# Nanobody variants against a peanut peptidase A2 domain-containing protein

The target is a peptidase A2 domain-containing protein from peanut (Arachis hypogaea), and the sequence used here may represent a single domain of it. The binding site combines largely hydrophobic strand residues, their neighboring loops and a short stretch of helix.

Target sequence: MSHLCPLYITTTLSGIKVNNILIDGGAAISLLPERMLIKVGKHPNDLIPRNIAVTDFNGTSTPARGLVTLTVKVGSSERNTVFVVVPSRASYNALLGRDWIHGVGAAFYCASECSSMDKRW

Starting nanobody: QVQLQESGGGLVQAGGSLRLSCAASERLSNFVEMGWYRQAPGKEREFVATIDDLGNTNYADSVKGRFTISRDNAKNTVYLQMNSLKPEDTAVYYCAALRERRGTLDFYWGQGTQVTVSS

The two are predicted to dock like this:
């Protein structure tokens, strides 16, 4: 059993304190709901366009708005993490996936078209 | 190998106080953040309070002003002082720790300690 329940934290995203951030080792990539973009000091014009889609926990595929890199700081730990910005109505303010957990950039999305997120533990 | 051992739970009257302890098997400086979570029967585990290695604290809205998280590095122990307890605070309380090692974050949970607040 790799995980007992969702882990929510408060952390700093590019200098802005953000609560209700979900850490999810079952997700390969990190997600930022579009509504949070202004709150973390970014503009839609800052997004790097990509033709990709993200599959949520229910299997629903949602086209990304683009990519944004934010600095994630938890205590003394600091990592630049690429977030896929999605028009999500999710209750979390950000999702931190395996790319953040393992400290690797999300430089590649699978050769096809999307990254998936599921509740594997 | 990290072990977290909670203690201090029990039965208490509404309005009372309890102090939970979480003893870690390693120095607290090995963890970038530690905290407390709780799970009531039939509910998802929820965030209660965290303290990071820089001393910053965060609290759930439902416990602000009543609960205080702190740590004692010499004893490798994190505390949760719970005051003005309410029946809705009844839950199993879990200690959690986040360790950064070789660029990877590891998550650790304790076994939990039961807190029951009677009305």
């Amino acid at each position: 059993m790799s995980h007992l329940c969702p882990l929510y934290i408060t952390t700093t995203l590019s200098g802005i304190k953000v609560n209700n951030i979900l850490i999810d080792g079952g997700a390969a990539i990190s997600l930022l709901p579009e509504r949070m973009l202004i709150k973390v000091g970014k503009h839609p014009n800052d997004l790097i366009p990509r033709n990709i889609a993200v599959t949520d926990f229910n299997g629903t595929s949602t086209p990304a708005r683009g990519l944004v890199t934010l600095t994630v700081k938890v205590g003394s730990s600091e990592r630049n993490t690429v977030f896929v910005v999605v028009p999500s109505r999710a209750s979390y303010n950000a999702l931190l996936g395996r790319d953040w957990i393992h400290g690797v950039g999300a430089a590649f999305y699978c050769a096809s078209e999307c990254s998936s997120m599921d509740k594997r533990w | 190998q990290v072990q977290l051992q909670e203690s201090g739970g029990g039965l208490v009257q509404a309005g009372g106080s309890l102090r939970l302890s979480c003893a870690a098997s390693e120095r607290l400086s090995n963890f970038v953040e530690m905290g407390w979570y709780r799970q009531a029967p039939g509910k998802e585990r929820e965030f209660v309070a965290t303290i990071d290695d820089l001393g910053n604290t965060n609290y759930a809205d439902s416990v602000k002003g009543r609960f205080t998280i702190s740590r004692d590095n010499a004893k490798n122990t994190v505390y949760l002082q719970m005051n003005s307890l309410k029946p809705e605070d009844t839950a199993v309380y879990y200690c959690a720790a986040l360790r950064e090692r070789r660029g990877t974050l590891d998550f650790y949970w304790g076994q939990g300690t039961q807190v029951t607040v009677s009305s």

All structures and changes in binding described here are computed predictions, and none is measured. Residues are numbered sequentially along each chain, without an antibody numbering scheme. Each design is compared with its parent, the highest-ranked sequence up to that point.

In the starting complex, binder E33 in CDR1 lies against target V74. CDR2 covers the target's G75–S76 loop and reaches T10 and K17. CDR3 spans target L7, I23, S77, R79 and the helical residues W100 to H102, while the binder's framework residues Y37 and W109 meet the target between C5 and Y8.

## CDR1 and CDR3 at the strands and helix

The edit E33→L, in CDR1, improves predicted binding. The glutamate rests against target V74, and the leucine keeps that contact while also reaching target I9. Both are nonpolar strand residues, so the likely benefit is that a hydrocarbon side chain fills this space without the cost of drawing a charged group out of water. L33 is carried forward.

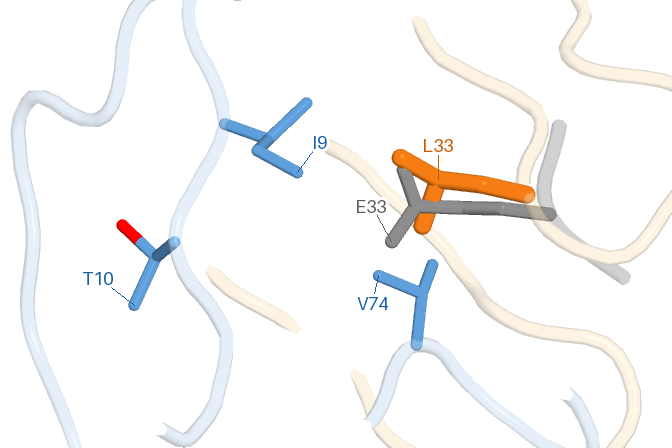
Binder edit E33→L, with the old side chain in gray, the new one in orange and target residues I9, T10 and V74 in blue. Only one of the repeated predictions is pictured each time, with dashes for its possible hydrogen bonds; the description keeps to bonds found in a majority of the models.

With L105→D, in CDR3, computed binding goes down sharply. In the parent, binder L105 sits against target R79, W100 and I101, and its backbone forms a hydrogen bond with that of I101. The aspartate variant cannot be placed reliably on the target, so its contacts are unknown. A short, charged side chain is probably a poor match for the tryptophan and isoleucine, even with an arginine nearby.

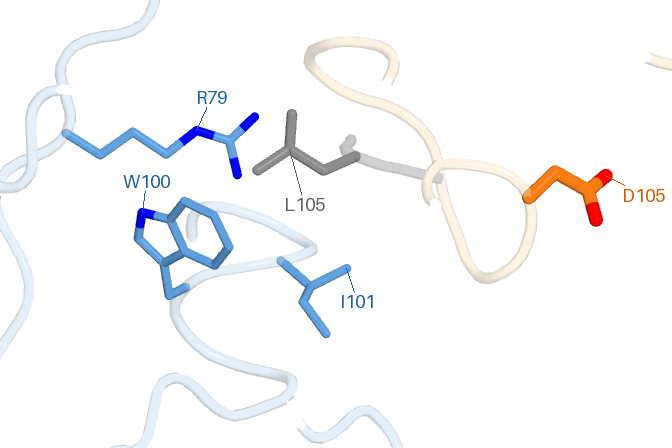
Binder edit L105→D, laid onto the parent's pose, with target R79, W100 and I101.

The design carrying L98→I, also in CDR3, scores above its parent. The leucine makes only glancing contact with target I23, V74 and W100, and the isoleucine is similarly light in its contact with target L7 and I23. These contacts do not explain the gain, although moving the branch point closer to the backbone may suit the local shape or loop conformation. The parent now carries L33 and I98.

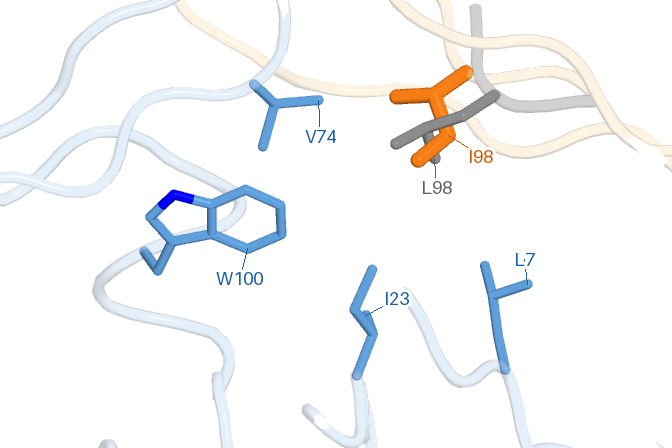
Binder edit L98→I among target L7, I23, V74 and W100.

## The target's G75–S76 loop and helix

Predicted affinity decreases with L54→N in CDR2. Binder L54 lies over target G75 and S76, whereas the asparagine only grazes them. Glycine leaves the loop backbone accessible to a side chain that can cover it, and the smaller, more polar amide appears to do this less well. The parent keeps its leucine.

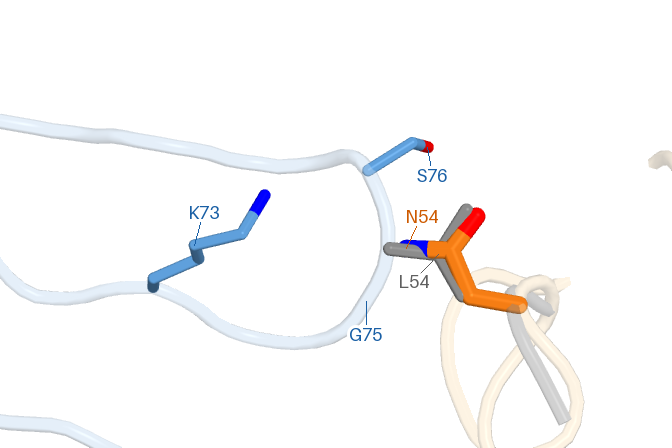
Binder edit L54→N beside target K73, G75 and S76.

The CDR3 edit L105→Q greatly reduces predicted binding. The glutamine retains the contacts with target W100 and I101, including the backbone hydrogen bond, but exchanges packing against target R79 for a hydrogen bond to target S77. Binder T104 also settles against target H102. The new interactions evidently do not compensate. Together with the aspartate result, this suggests that position 105 depends on the nonpolar bulk of leucine, which is retained.

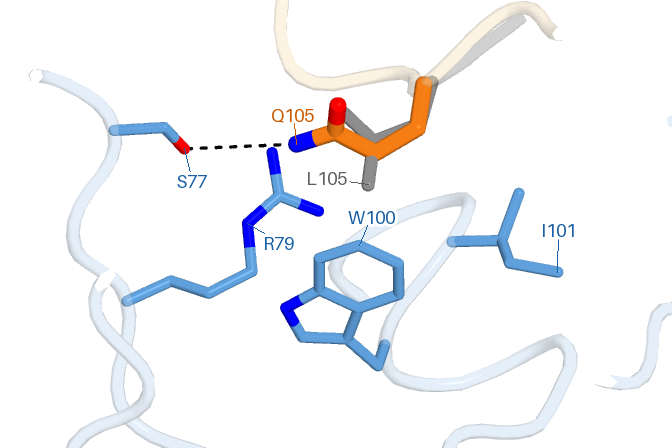
Binder edit L105→Q with target S77, R79, W100 and I101.

Predicted binding is essentially unchanged by L54→Y. The tyrosine covers target G75 and S76 as the leucine does. Set beside the asparagine result, this suggests that the loop accepts either an aliphatic or an aromatic surface, with no evident benefit from the larger ring. The edit is not carried forward.

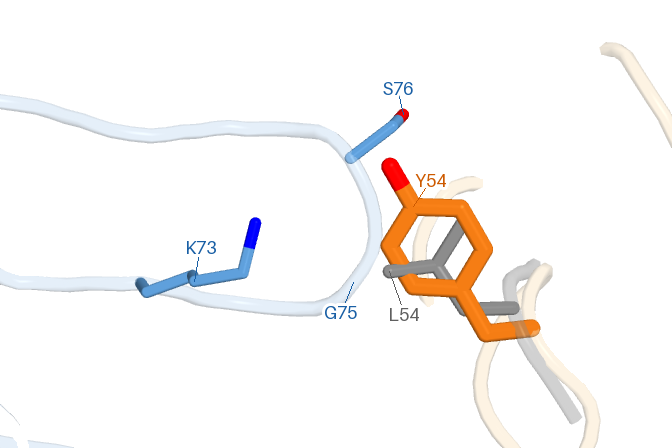
Binder edit L54→Y beside target K73, G75 and S76.

A design combining T57→F in CDR2 with T104→S in CDR3 scores about level with the parent. Binder position 57 has no persistent contact with the target as either residue. At position 104, the threonine brushes target R79, I101 and H102, while the serine forms a hydrogen bond to H102. Such a bond may bring little net gain when it replaces bonds to water, though the two edits could also offset each other. The parent stays as it is.

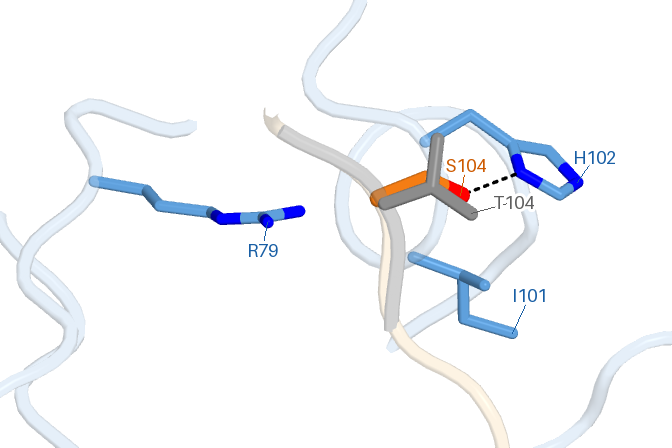
Binder edit T104→S near target R79, I101 and H102.

## Polar contacts of CDR2 and CDR3

Computed binding goes down when N58→D in CDR2 is paired with E100→Q in CDR3. Binder N58 touches target T10 and hydrogen-bonds to target K17. The aspartate stays against T10, adds a hydrogen bond to it and forms a salt bridge with K17. Meanwhile, binder Q100 keeps the glutamate's hydrogen bond to target S77 but loses its salt bridge with target R79, and binder I98 makes closer contact with target L7. The design thus trades one ion pair for another, and this comparison alone cannot assign the loss to either edit. Neither is kept.

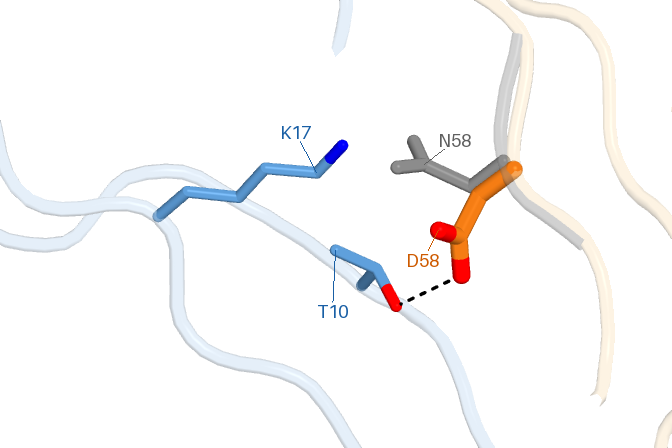
Binder edit N58→D with target T10 and K17.

The CDR2 variant D52→S is far inferior by the score. Binder D52 lies against target G75, and the shorter serine hardly reaches it. That small change in contact does not account for so large a loss. The aspartate might help to hold CDR2 in shape, positioning binder D53 for its hydrogen bonds to target S76, but this is conjecture. D52 remains in the parent.

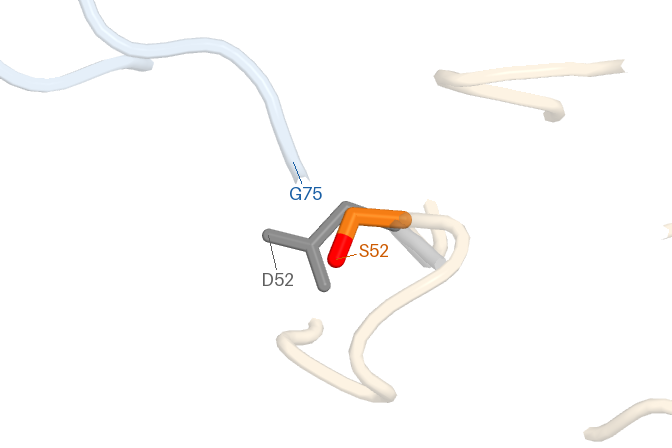
Binder edit D52→S next to target G75.

## The target's strands and the T10 edge

With F107→L in CDR3, predicted affinity decreases. The phenylalanine spans target L7 and I23 in the strands and I101 in the helix. Leucine keeps the strand contacts but no longer reaches I101, and closer contact between binder I98 and target L7 does not make up the difference. Hydrophobic character alone seems insufficient here, with the ring providing the reach to bridge the two parts of the site. F107 is retained.

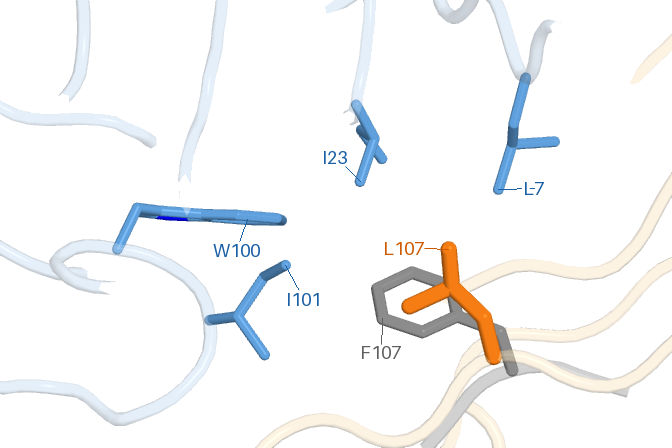
Binder edit F107→L among target L7, I23, W100 and I101.

The design with N58→T in CDR2 scores below the parent. Threonine still touches target T10, but the hydrogen bond to target K17 disappears. Its hydroxyl sits closer to the backbone than the amide oxygen of asparagine and probably falls short of the lysine. The edit is dropped.

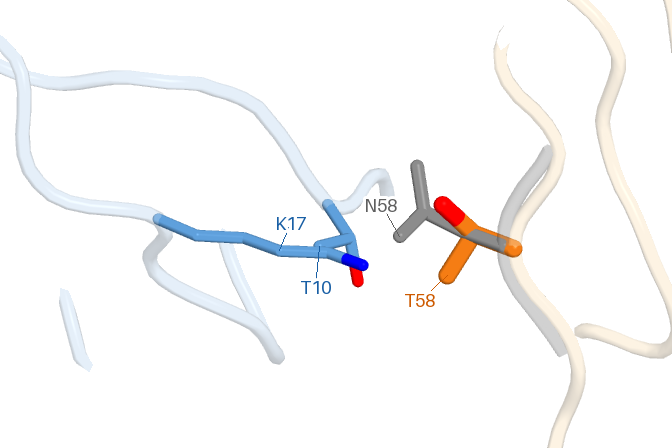
Binder edit N58→T with target T10 and K17.

Combining L33→E in CDR1 with F107→L in CDR3 reduces predicted binding by a large margin. In the parent, binder L33 contacts target I9 and V74, and binder F107 contacts target L7, I23 and I101. The modelled arrangement of the variant is too uncertain for its contacts to be read. Glutamate at 33 and leucine at 107 are each the less favored residue in the earlier single-edit comparisons, so the result is consistent with weakening two hydrophobic contact regions at once. Neither edit is kept.

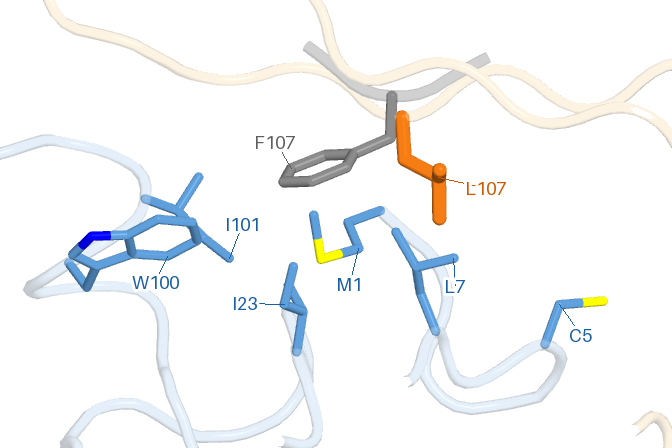
Binder edit F107→L with target residues including L7, I23, W100 and I101.

## CDR3 from the helix to the strands

Predicted affinity increases when T104→S is combined with D106→P. In place of the threonine's faint contacts, binder S104 hydrogen-bonds to target H102 and to the backbone of target I101. Binder D106 has no lasting contact with the target, and the proline only skims I101.

The rest of the interface shifts as well. Binder D53 gains contact with target G75, binder I98 closes against target L7, and binder W109 forms a hydrogen bond to the backbone of target C5. At the same time, binder E100 loses its hydrogen bond to target S77 and its salt bridge with target R79, and binder L105 loses its packing against target I101.

Proline restricts the backbone and may favor a CDR3 conformation that places the serine well. The earlier neutral result for T104→S alongside T57→F hints that the proline matters, but neither edit is tested alone, so the gain belongs to the pair. S104 and P106 join L33 and I98 in the parent.

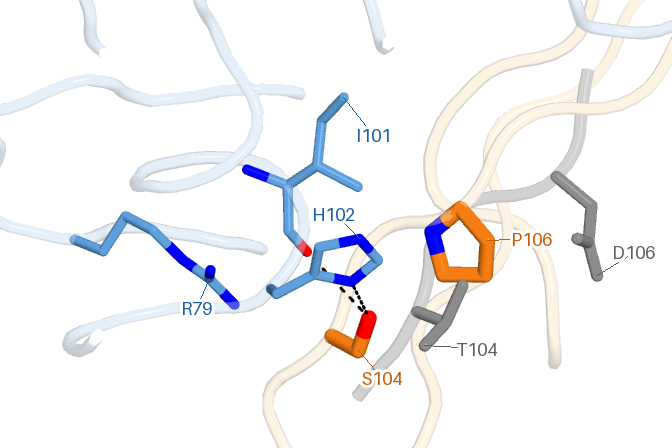
Binder edits T104→S and D106→P near target R79, I101 and H102.

The design with I98→V and Y108→T scores far below this parent. Binder I98 rests against target L7, whereas valine, shorter by one carbon, makes only marginal contact with target L7 and I23. Neither tyrosine nor threonine at binder position 108 touches the target consistently. Looser packing at 98 is a plausible cause, but the tyrosine could also support CDR3 from within the nanobody, and the two effects cannot be separated. Both edits are discarded.

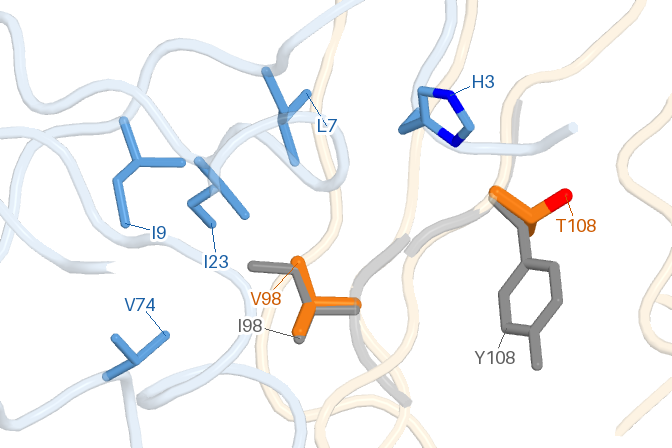
Binder edits I98→V and Y108→T with target H3, L7, I9, I23 and V74.

## CDR1 and CDR2 at the target's loops

On its own, N58→D reduces predicted binding. The aspartate remains against target T10 and gains a hydrogen bond to it, but the asparagine's bond to target K17 is lost, and in this background no salt bridge replaces it. Both designs containing D58 rank below their parents, whether or not the ion pair forms. One interpretation is that the neutral amide engages K17 without the cost of partly burying a charge. N58 stays.

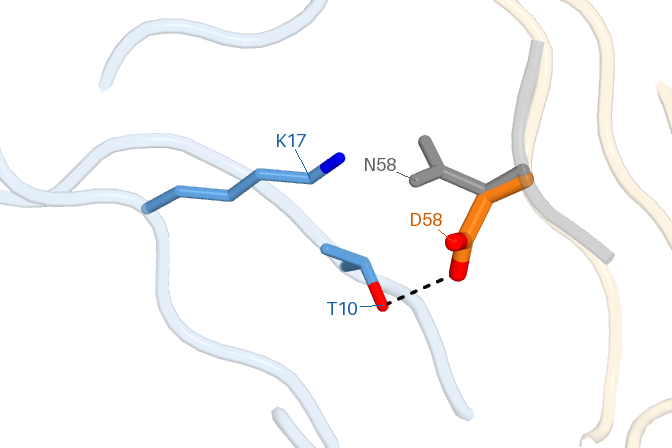
Binder edit N58→D beside target T10 and K17.

Computed binding holds about steady with V32→P in CDR1. The valine lightly touches the target from V74 to S77, and the proline sits more firmly against V74 and S77. Binder I98 also gains contact with target I9. However, binder D53 loses its contact with target G75, and binder S104 loses its hydrogen bond to target H102. The gains and losses may roughly cancel, and the edit is not adopted.

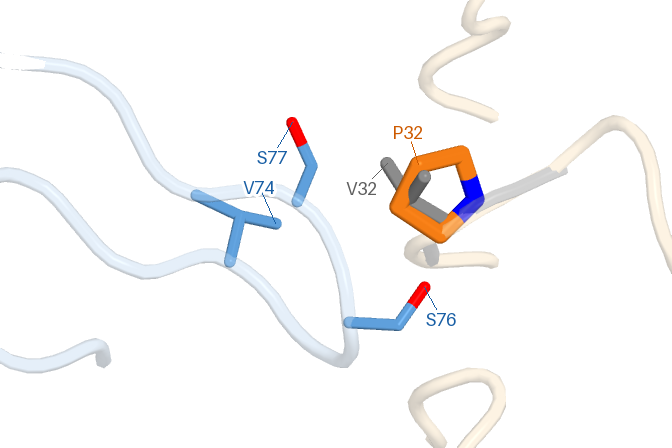
Binder edit V32→P with target V74, S76 and S77.

A design pairing L54→E in CDR2 with S104→T in CDR3 is inferior by the score. The glutamate preserves the contacts with target G75 and S76 and adds a salt bridge with target K73. The threonine leans on target H102 but lacks the serine's hydrogen bonds to that residue and to the backbone of target I101. The loss could come from those missing bonds, from placing a charge over the target loop, or from both. The parent is retained.

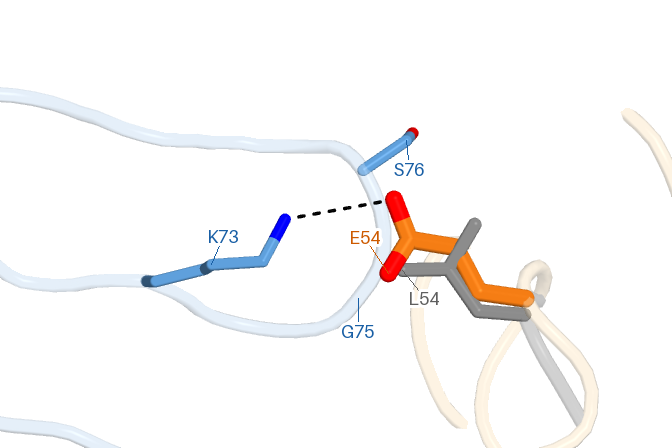
Binder edit L54→E beside target K73, G75 and S76.

## The interface as a whole

The highest-ranked design carries E33→L, L98→I, T104→S and D106→P. It scores far above the starting nanobody, and its interface is predicted with confidence.

Final sequence: QVQLQESGGGLVQAGGSLRLSCAASERLSNFVLMGWYRQAPGKEREFVATIDDLGNTNYADSVKGRFTISRDNAKNTVYLQMNSLKPEDTAVYYCAAIRERRGSLPFYWGQGTQVTVSS

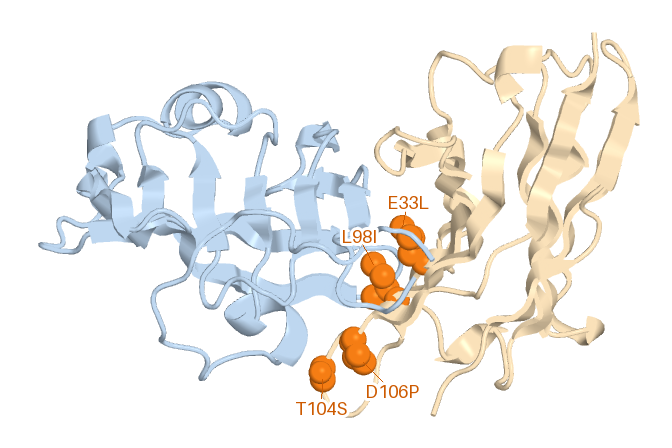
The whole final complex, with the target in pale blue, the binder in pale orange and the side chains that differ from the start as orange spheres.

The predictions favor a binder that covers the target's strands and helix with nonpolar side chains of a particular shape. These are leucine at 33 against target V74, isoleucine at 98 against target L7, leucine at 105 against target R79 and W100, and phenylalanine at 107 bridging target L7, I23 and I101. Binder position 54 accepts leucine or tyrosine over the target's G75–S76 loop.

Around these, the favored polar residues are aspartate at 52 beside target G75 and asparagine at 58 bonded to target K17. Serine at 104, bonded to the target helix, is favored in combination with proline at 106. Binder Y37, R45, D53 and W109 also contact the target, but no alternatives are tested there.

The predictions argue against charged or polar replacements at binder positions 33 and 105, and against smaller side chains at 52, 54 and 107. They also disfavor aspartate or threonine at 58, and shrinking 98 and 108 together. An added hydrogen bond or salt bridge does not reliably improve predicted binding, so polar contacts are best added where the hydrophobic core of the interface stays in place.